# Editing a minibinder against the thioesterase THEM4

The target was acyl-coenzyme A thioesterase THEM4 from Clostridia.

Target sequence, possibly a single domain: MRRMESDNCFVCGSLNPIGLHLDITEGEGWARALWTVEKPYVGYEGMLHGGIMASIMDDLMAHALYYTDLDVVTAHLELDYKVPVHVGERIECEAQVTEFGTGRSIRAQGTIKREGAVAARAKGVMVIVKAPGQEV

Starting binder: SEKERILAEMAREIERYFRENDTPESREALKKGLEAVKKAGEKGLSAENLEKYLRTVKFILKVQRPNGAPPREVAEIIYEILVNL

In silico complex, binder last:
Amino acid sequence: MRRMESDNCFVCGSLNPIGLHLDITEGEGWARALWTVEKPYVGYEGMLHGGIMASIMDDLMAHALYYTDLDVVTAHLELDYKVPVHVGERIECEAQVTEFGTGRSIRAQGTIKREGAVAARAKGVMVIVKAPGQEV
Amino acid sequence: SEKERILAEMAREIERYFRENDTPESREALKKGLEAVKKAGEKGLSAENLEKYLRTVKFILKVQRPNGAPPREVAEIIYEILVNL
């Protein structure tokens, strides 16, 4: 499954009518986004749904690899939630690639911060499914 | 040619990485890394695709350097990307 197509992505896709439409900045092995939490994405009243935070982390980890043009699929994603995030709060989201492993594995980590304090931490493992330039 | 230039740059990046800490393990890893470059050159890839491989190799080396990854593992990763993928 390719994660390079972003037009209808829930997190960053400009064409997804119910998406977050995050403006993601990325570089060589890293990605960042700023987002002011919007009302439709709540879980418990007034609080950003933890699953939305997971979606943001998964997408940023993929964006951190866009430089390589590798096709990857997420094999593992875990989050530790430290403090709640509320509607109207501005969050700083970032991810970075931390390690290439044998067996086509790639490890990444991420954070979501609110007012400089960590609200969530993420760890992910992606697996390379296609080399650069290969057809899916 | 353009492909030869790309392959030469790839080899230089691999040499720089493994010769930074010249050990018997690094020398063996360097051999495997250079073998991978040679095999990648034999695949008939376009210059565009070879450039993507060069970019990927440079990124792998950048990521692995601060981790203190064993030379053998780094060479295995490069080989997998260039030869098996």

Every structure and outcome described here was computed rather than measured.

## The target's C-terminal loop and the F100 strand

The first variant carried Y53R, replacing a tyrosine on binder helix 3 that lay against target A131 and P132. Y53R was predicted to impair binding severely compared with the reference, meaning the best design so far (here, the starting binder). No reliable pose emerged. In this background, a flexible, charged side chain may have been a poor substitute for a ring on that nonpolar patch.

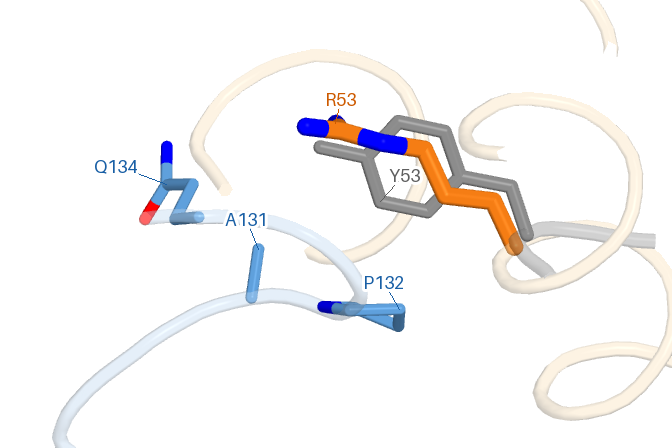
Y53R laid onto the earlier pose near target A131, P132 and Q134, with the old side chain gray, the new one orange and target residues blue. Dashes in these pictures mark polar contacts in a single prediction; the text goes by what most predictions agree on, which may be fewer bonds.

L85S changed the binder's C-terminal leucine, which touched target R104 and A131 and made a backbone hydrogen bond to target Q134. Per the model, recognition of the target suffered badly. The binder could not be placed with confidence, perhaps because serine was too small and polar to cover the same surface.

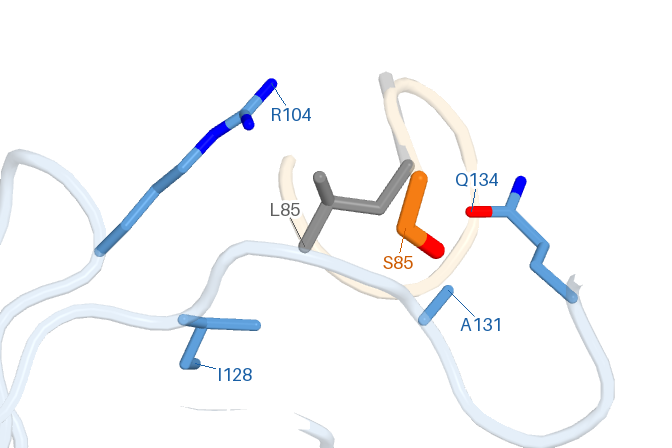
L85S laid onto the earlier pose near target R104, I128, A131 and Q134.

Q64I replaced a helix 3 glutamine that rested on target F100 and hydrogen-bonded to its backbone. The bottom line was far poorer predicted binding. The pose was uncertain, but an isoleucine side chain cannot form hydrogen bonds, so losing that link to the strand was a plausible cause.

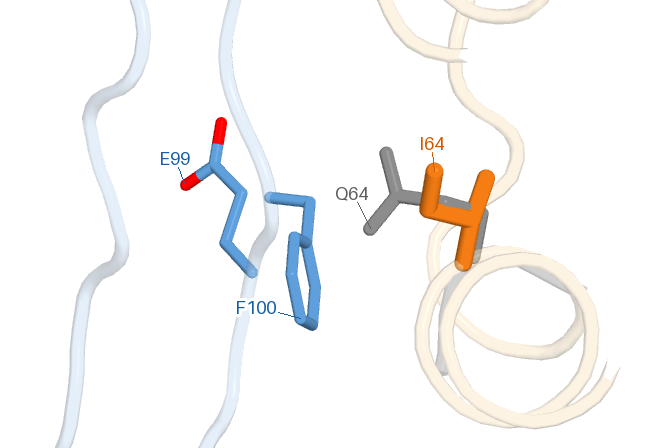
Q64I beside target E99 and F100.

I81Y changed a helix 4 isoleucine that only grazed target I128. The binder bearing it outperformed the reference in the prediction, and I81Y was carried forward. The tyrosine reached target L70, suggesting that the longer side chain covered hydrophobic surface that isoleucine had left open.

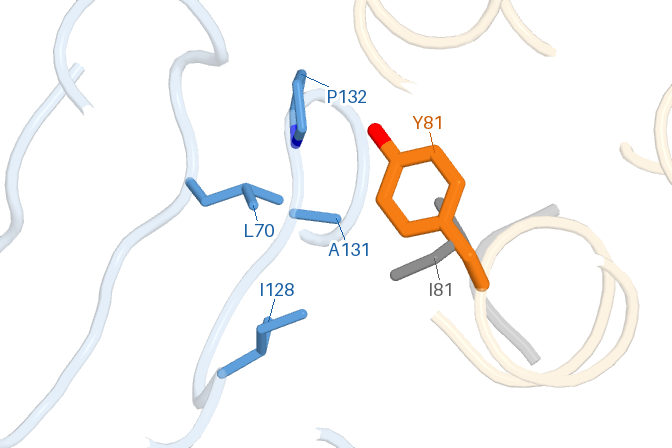
I81Y among target L70, I128, A131 and P132.

K52N/Y81F shortened a helix 3 lysine lying against target D69 and P132, and removed the hydroxyl from the tyrosine on target L70. The computed verdict was a much weaker binder. Both new residues touched target P132, but the contacts these positions had made with D69 and L70 were gone, as was a hydrogen bond from binder Y53 to the P132 backbone. Either edit could have been responsible.

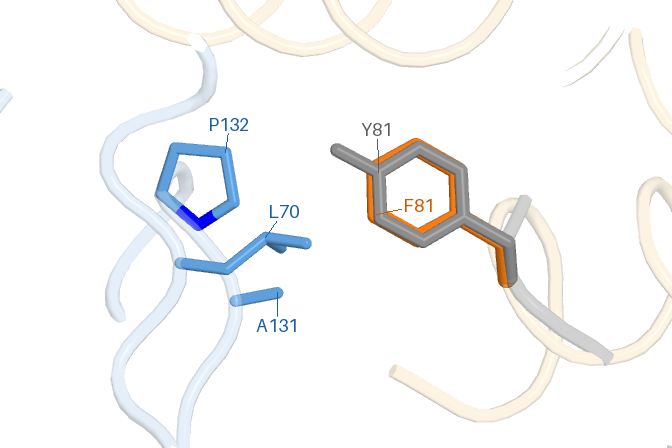
Y81F near target L70, A131 and P132.

E73K/Y81M reversed a helix 4 charge that just brushed target T102 and replaced the tyrosine on target L70. With both present, the binder's hold was expected to loosen greatly. Methionine still reached L70, and binder F59 gained contact with target Y67, so the contacts did not explain the drop.

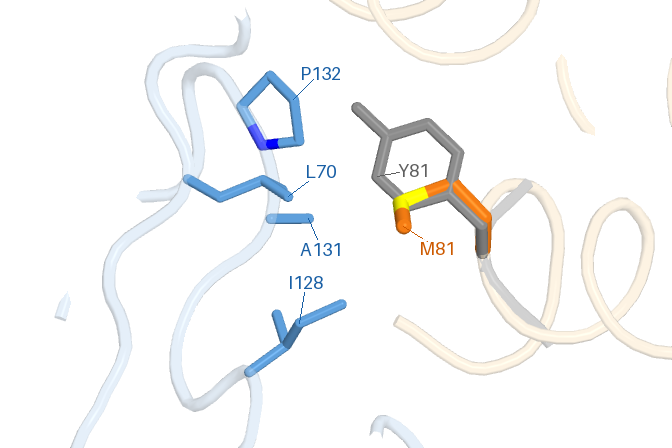
Y81M near target L70, I128, A131 and P132.

## Helices 3 and 4 and the binder's C-terminus

K62R replaced a helix 3 lysine that hardly reached target E28 in the reference. It made little predicted difference to binding and was not kept. The arginine formed a salt bridge with E28, while the bridge between binder E80 and target R104 disappeared, so gain and loss may have cancelled.

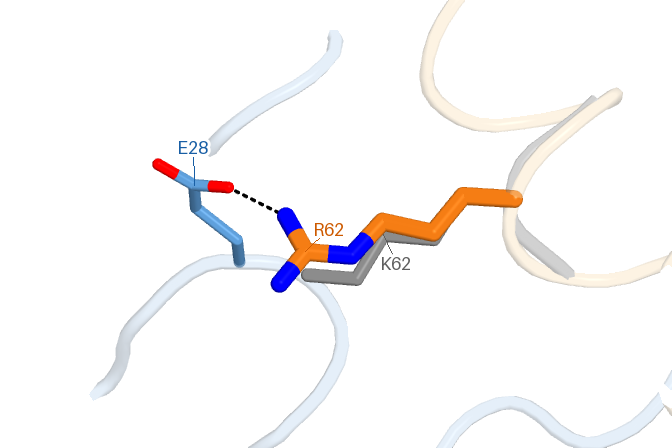
K62R beside target E28.

I60F enlarged a helix 3 isoleucine that sat against target F100. The model indicated poorer recognition of the target. Phenylalanine touched the same residue and found no new partner. The contacts gave no clear cause, though a rigid ring may have fitted the space less well than a compact branched chain.

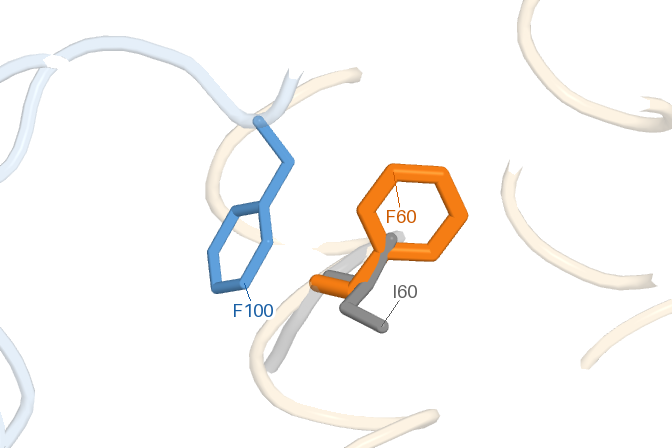
I60F beside target F100.

R55N/L85F changed a helix 3 arginine that lay on target Y67 and formed a salt bridge with target D69, along with the terminal leucine, which now met target R104, I128 and Q134. The result was much poorer predicted binding. Binder N55 made no lasting contact. F85 touched target R104, I128 and A131 without the backbone hydrogen bond to Q134, and binder E80 no longer lay against R104. Losing the arginine's reach and charge was a reasonable suspect, but neither edit was tested alone.

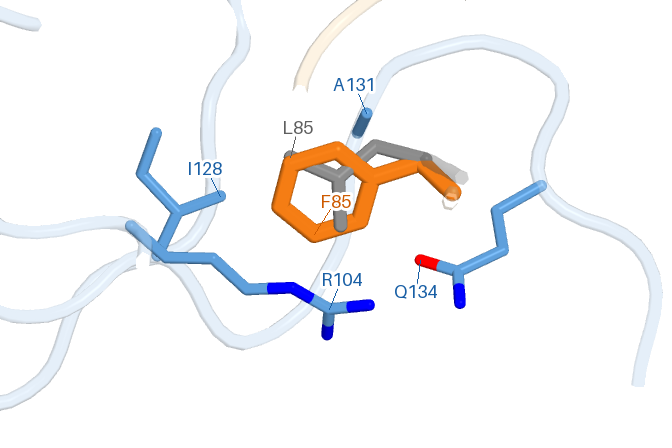
L85F among target R104, I128, A131 and Q134.

K52N/I60E replaced the lysine on target D69 and P132 and the isoleucine on target F100. This binder fell far below the reference in the prediction, and no trustworthy pose was found. Burying a carboxylate against an aromatic ring is usually costly, and removing a positive charge near D69 could also have hurt, but the two effects could not be separated.

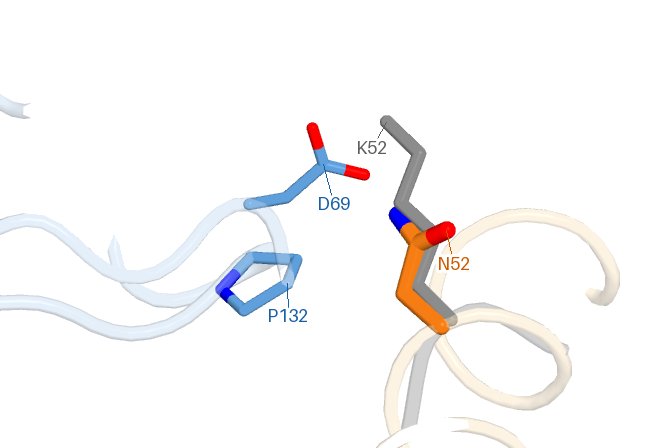
K52N laid onto the earlier pose near target D69 and P132.

E73K/Y81I reversed the charge that skimmed target T102 and returned the tyrosine on target L70 to isoleucine. The model's verdict was an impaired binder. Binder K73 had no stable partner, and I81 again only grazed target I128. Binder Y53 lost its hydrogen bond to target P132 and binder I77 left T102, although L85 regained target A131. The decline was consistent with undoing I81Y, while the share due to E73K remained unknown.

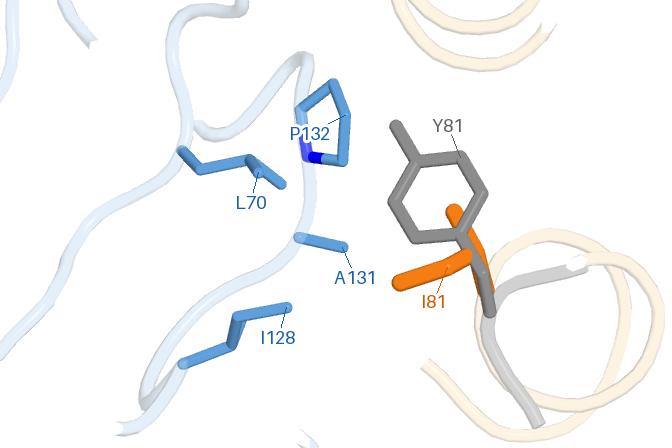
Y81I near target L70, I128, A131 and P132.

I60L/N67R altered the isoleucine on target F100 and a helix 3 asparagine hydrogen-bonded to the backbone of target T98. With this pair in place, the modelled hold loosened sharply, leaving no dependable pose. Arginine may have been too long to reproduce the backbone bond, or leucine's different branching may have fitted F100 poorly.

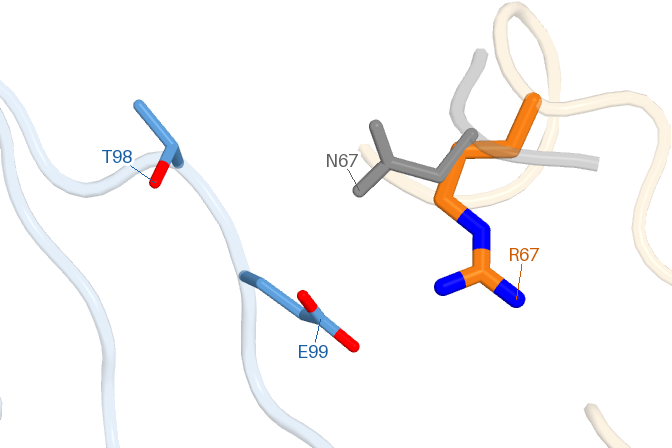
N67R beside target T98 and E99.

Y53L replaced the tyrosine that covered target A131 and P132 and hydrogen-bonded to the P132 backbone. Predicted binding was essentially unchanged, and the reference kept its tyrosine. Leucine retained only the nonpolar contact with P132, which suggested that neither the ring nor its hydrogen bond was essential here.

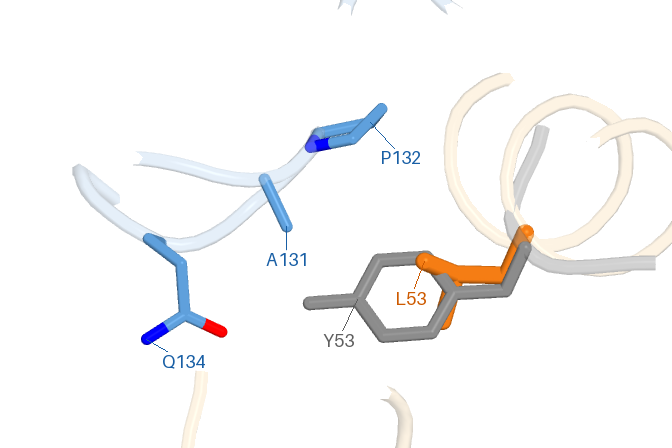
Y53L near target A131, P132 and Q134.

L85R put a positive charge in place of the leucine that touched target R104 and I128 and bonded through its backbone to target Q134. According to the model, recognition was severely impaired. The pose shifted, and the arginine made only glancing contact with target A131. Binder N49, K52 and Y53 lost their contacts with target G133, P132 and A131, respectively. Repulsion from target R104 may have pushed the binder out of position.

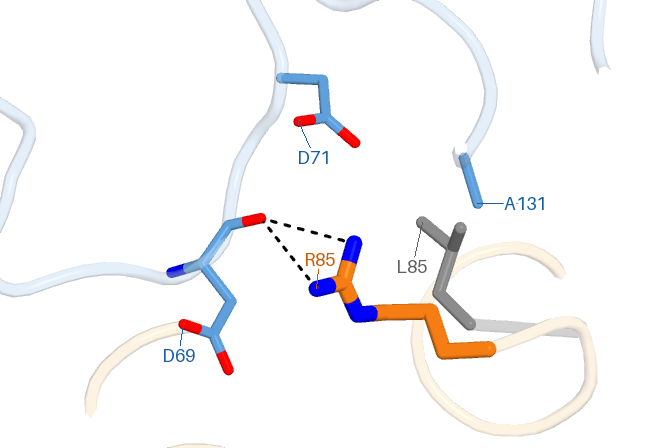
L85R near target D69, D71 and A131, with the old binder laid onto the new pose.

K52R exchanged the lysine against target D69 and P132 for another positive residue. The upshot was about the same predicted binding, so the edit was not retained. Arginine formed a salt bridge with D69 and stayed on P132. Either long, basic side chain seemed able to serve this spot.

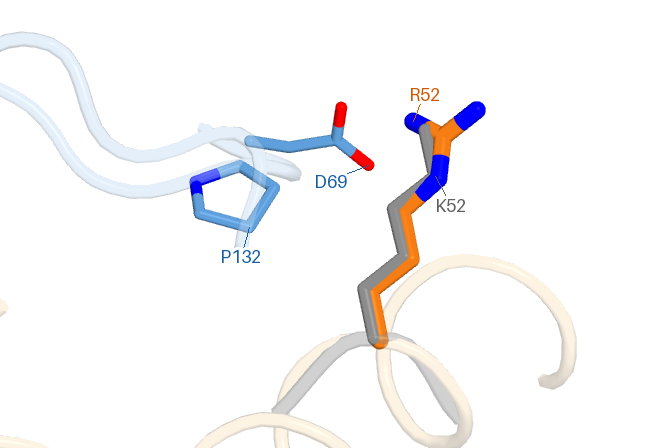
K52R beside target D69 and P132.

## The surfaces around target G29, L70 and P132

F59L trimmed a helix 3 phenylalanine that contacted target E28, G29, T68, V97 and F100. The binder bearing it was predicted to outperform the reference, and F59L was carried forward alongside I81Y.

Leucine kept G29 and F100, and binder K62 gained a hydrogen bond to the E28 backbone. Meanwhile, binder R55 lost its salt bridge to target D69, T56 its hydrogen bond to the target T68 backbone, and Q64 its packing against F100. The contacts alone did not explain the gain, but a smaller side chain may have let the helix settle more comfortably.

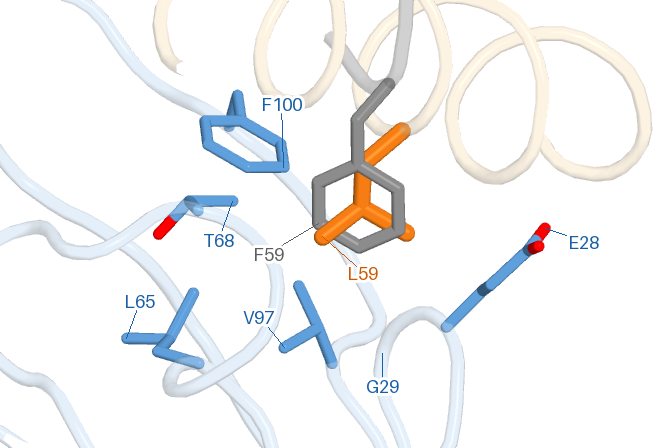
F59L among target E28, G29, L65, T68, V97 and F100.

N49Y enlarged a helix 3 asparagine lying against target P132 and G133. The verdict from the prediction was a weaker binder. Tyrosine touched the same residues, so no lost contact accounted for this. Possibly the loop offered no recess for a bulky ring.

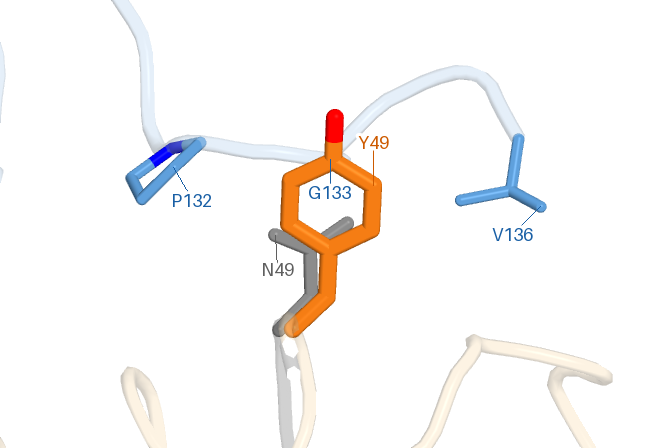
N49Y near target P132, G133 and V136.

L85Y replaced the terminal leucine, which in this reference lay against target R104, I128 and A131. With tyrosine there, the binder's grip was expected to hold about steady, and leucine was retained. Tyrosine kept those partners and added a backbone hydrogen bond to target Q134, while binder Y53 lost its bond to target P132. The site apparently had room for a large uncharged residue.

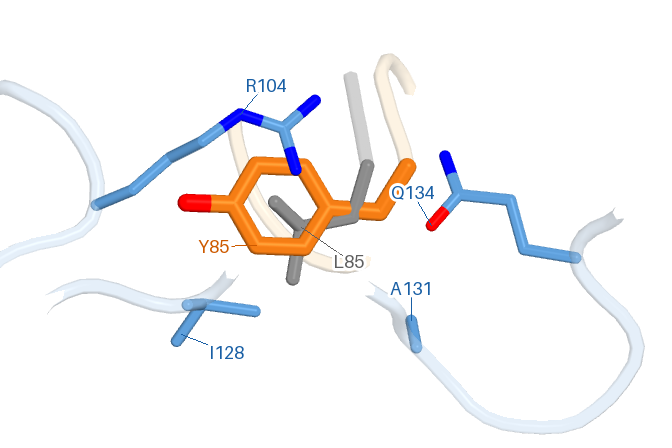
L85Y among target R104, I128, A131 and Q134.

Y53R/T56I changed the tyrosine that touched and hydrogen-bonded to target P132, together with a helix 3 threonine resting on target T68. The pair was predicted to improve binding, and both edits were kept.

Arginine preserved the contact with P132 and the bond to its backbone, while isoleucine spanned target T68, L70 and P132. Binder L45, L59 and Q64 also gained contacts with target G133, V97 and F100, respectively. Wider hydrophobic coverage by I56 was an attractive explanation, but T56I was never tested alone. Y53R had fared very badly in the starting binder, so its effect apparently depended on the residues around it.

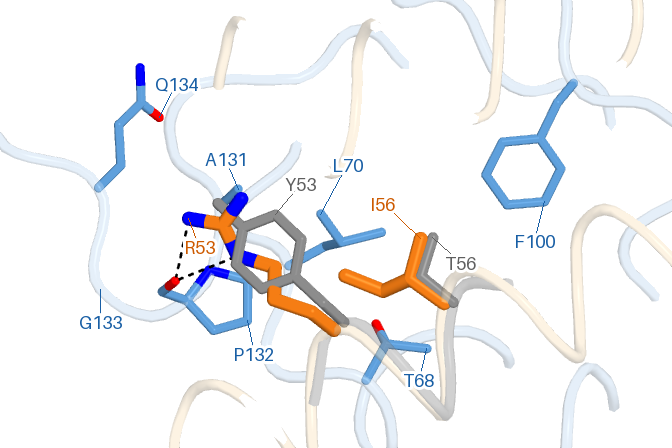
Y53R/T56I near target T68, L70, F100 and the loop from A131 to Q134.

## The interface as a whole

The best design overall carried Y53R/T56I/F59L/I81Y. It was predicted to bind far better than the starting binder, with a confidently modelled interface.

Final binder: SEKERILAEMAREIERYFRENDTPESREALKKGLEAVKKAGEKGLSAENLEKRLRIVKLILKVQRPNGAPPREVAEIIYEYLVNL

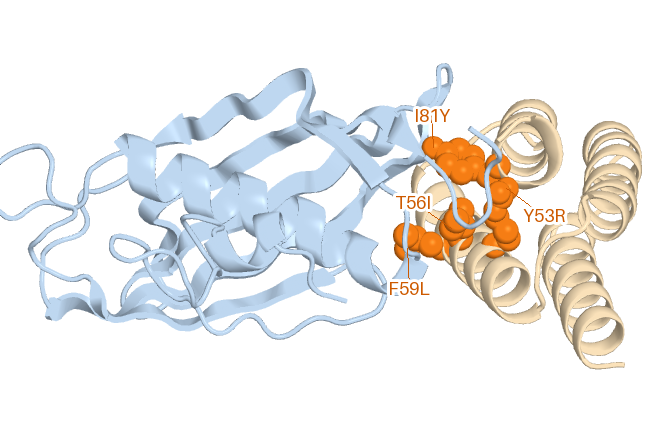
The final complex, with the target pale blue, the binder pale orange and side chains that differ from the start as orange spheres.

The predictions favored a hydrophobic center of well-matched sizes. Binder I56 and Y81 covered target L70, while binder L59, I60, V63, I77 and Y81 gathered around target F100. Bulk helped only in some places: tyrosine beat isoleucine at binder position 81, whereas leucine at 59 and isoleucine at 60 each beat phenylalanine.

Around that center, the favored design used polar side chains to bond to the target's backbone, with binder R53, R55, K62, Q64 and N67 reaching target P132, Y67, E28, F100 and T98, respectively. Binder K52 paired with target D69, and binder E80 with target R104. Lysine and arginine served about equally at binder positions 52 and 62, position 85 accepted leucine or tyrosine, and position 53 accepted tyrosine, leucine or, in a suitable background, arginine.

The predictions argued against serine or arginine at binder position 85, isoleucine in place of the hydrogen-bonding Q64, and tyrosine at 49. Asparagine at 52 or 55, glutamate or leucine at 60, arginine at 67, lysine at 73, methionine at 81, and phenylalanine at 81 or 85 appeared only in unfavorable pairs, so the case against each was less certain.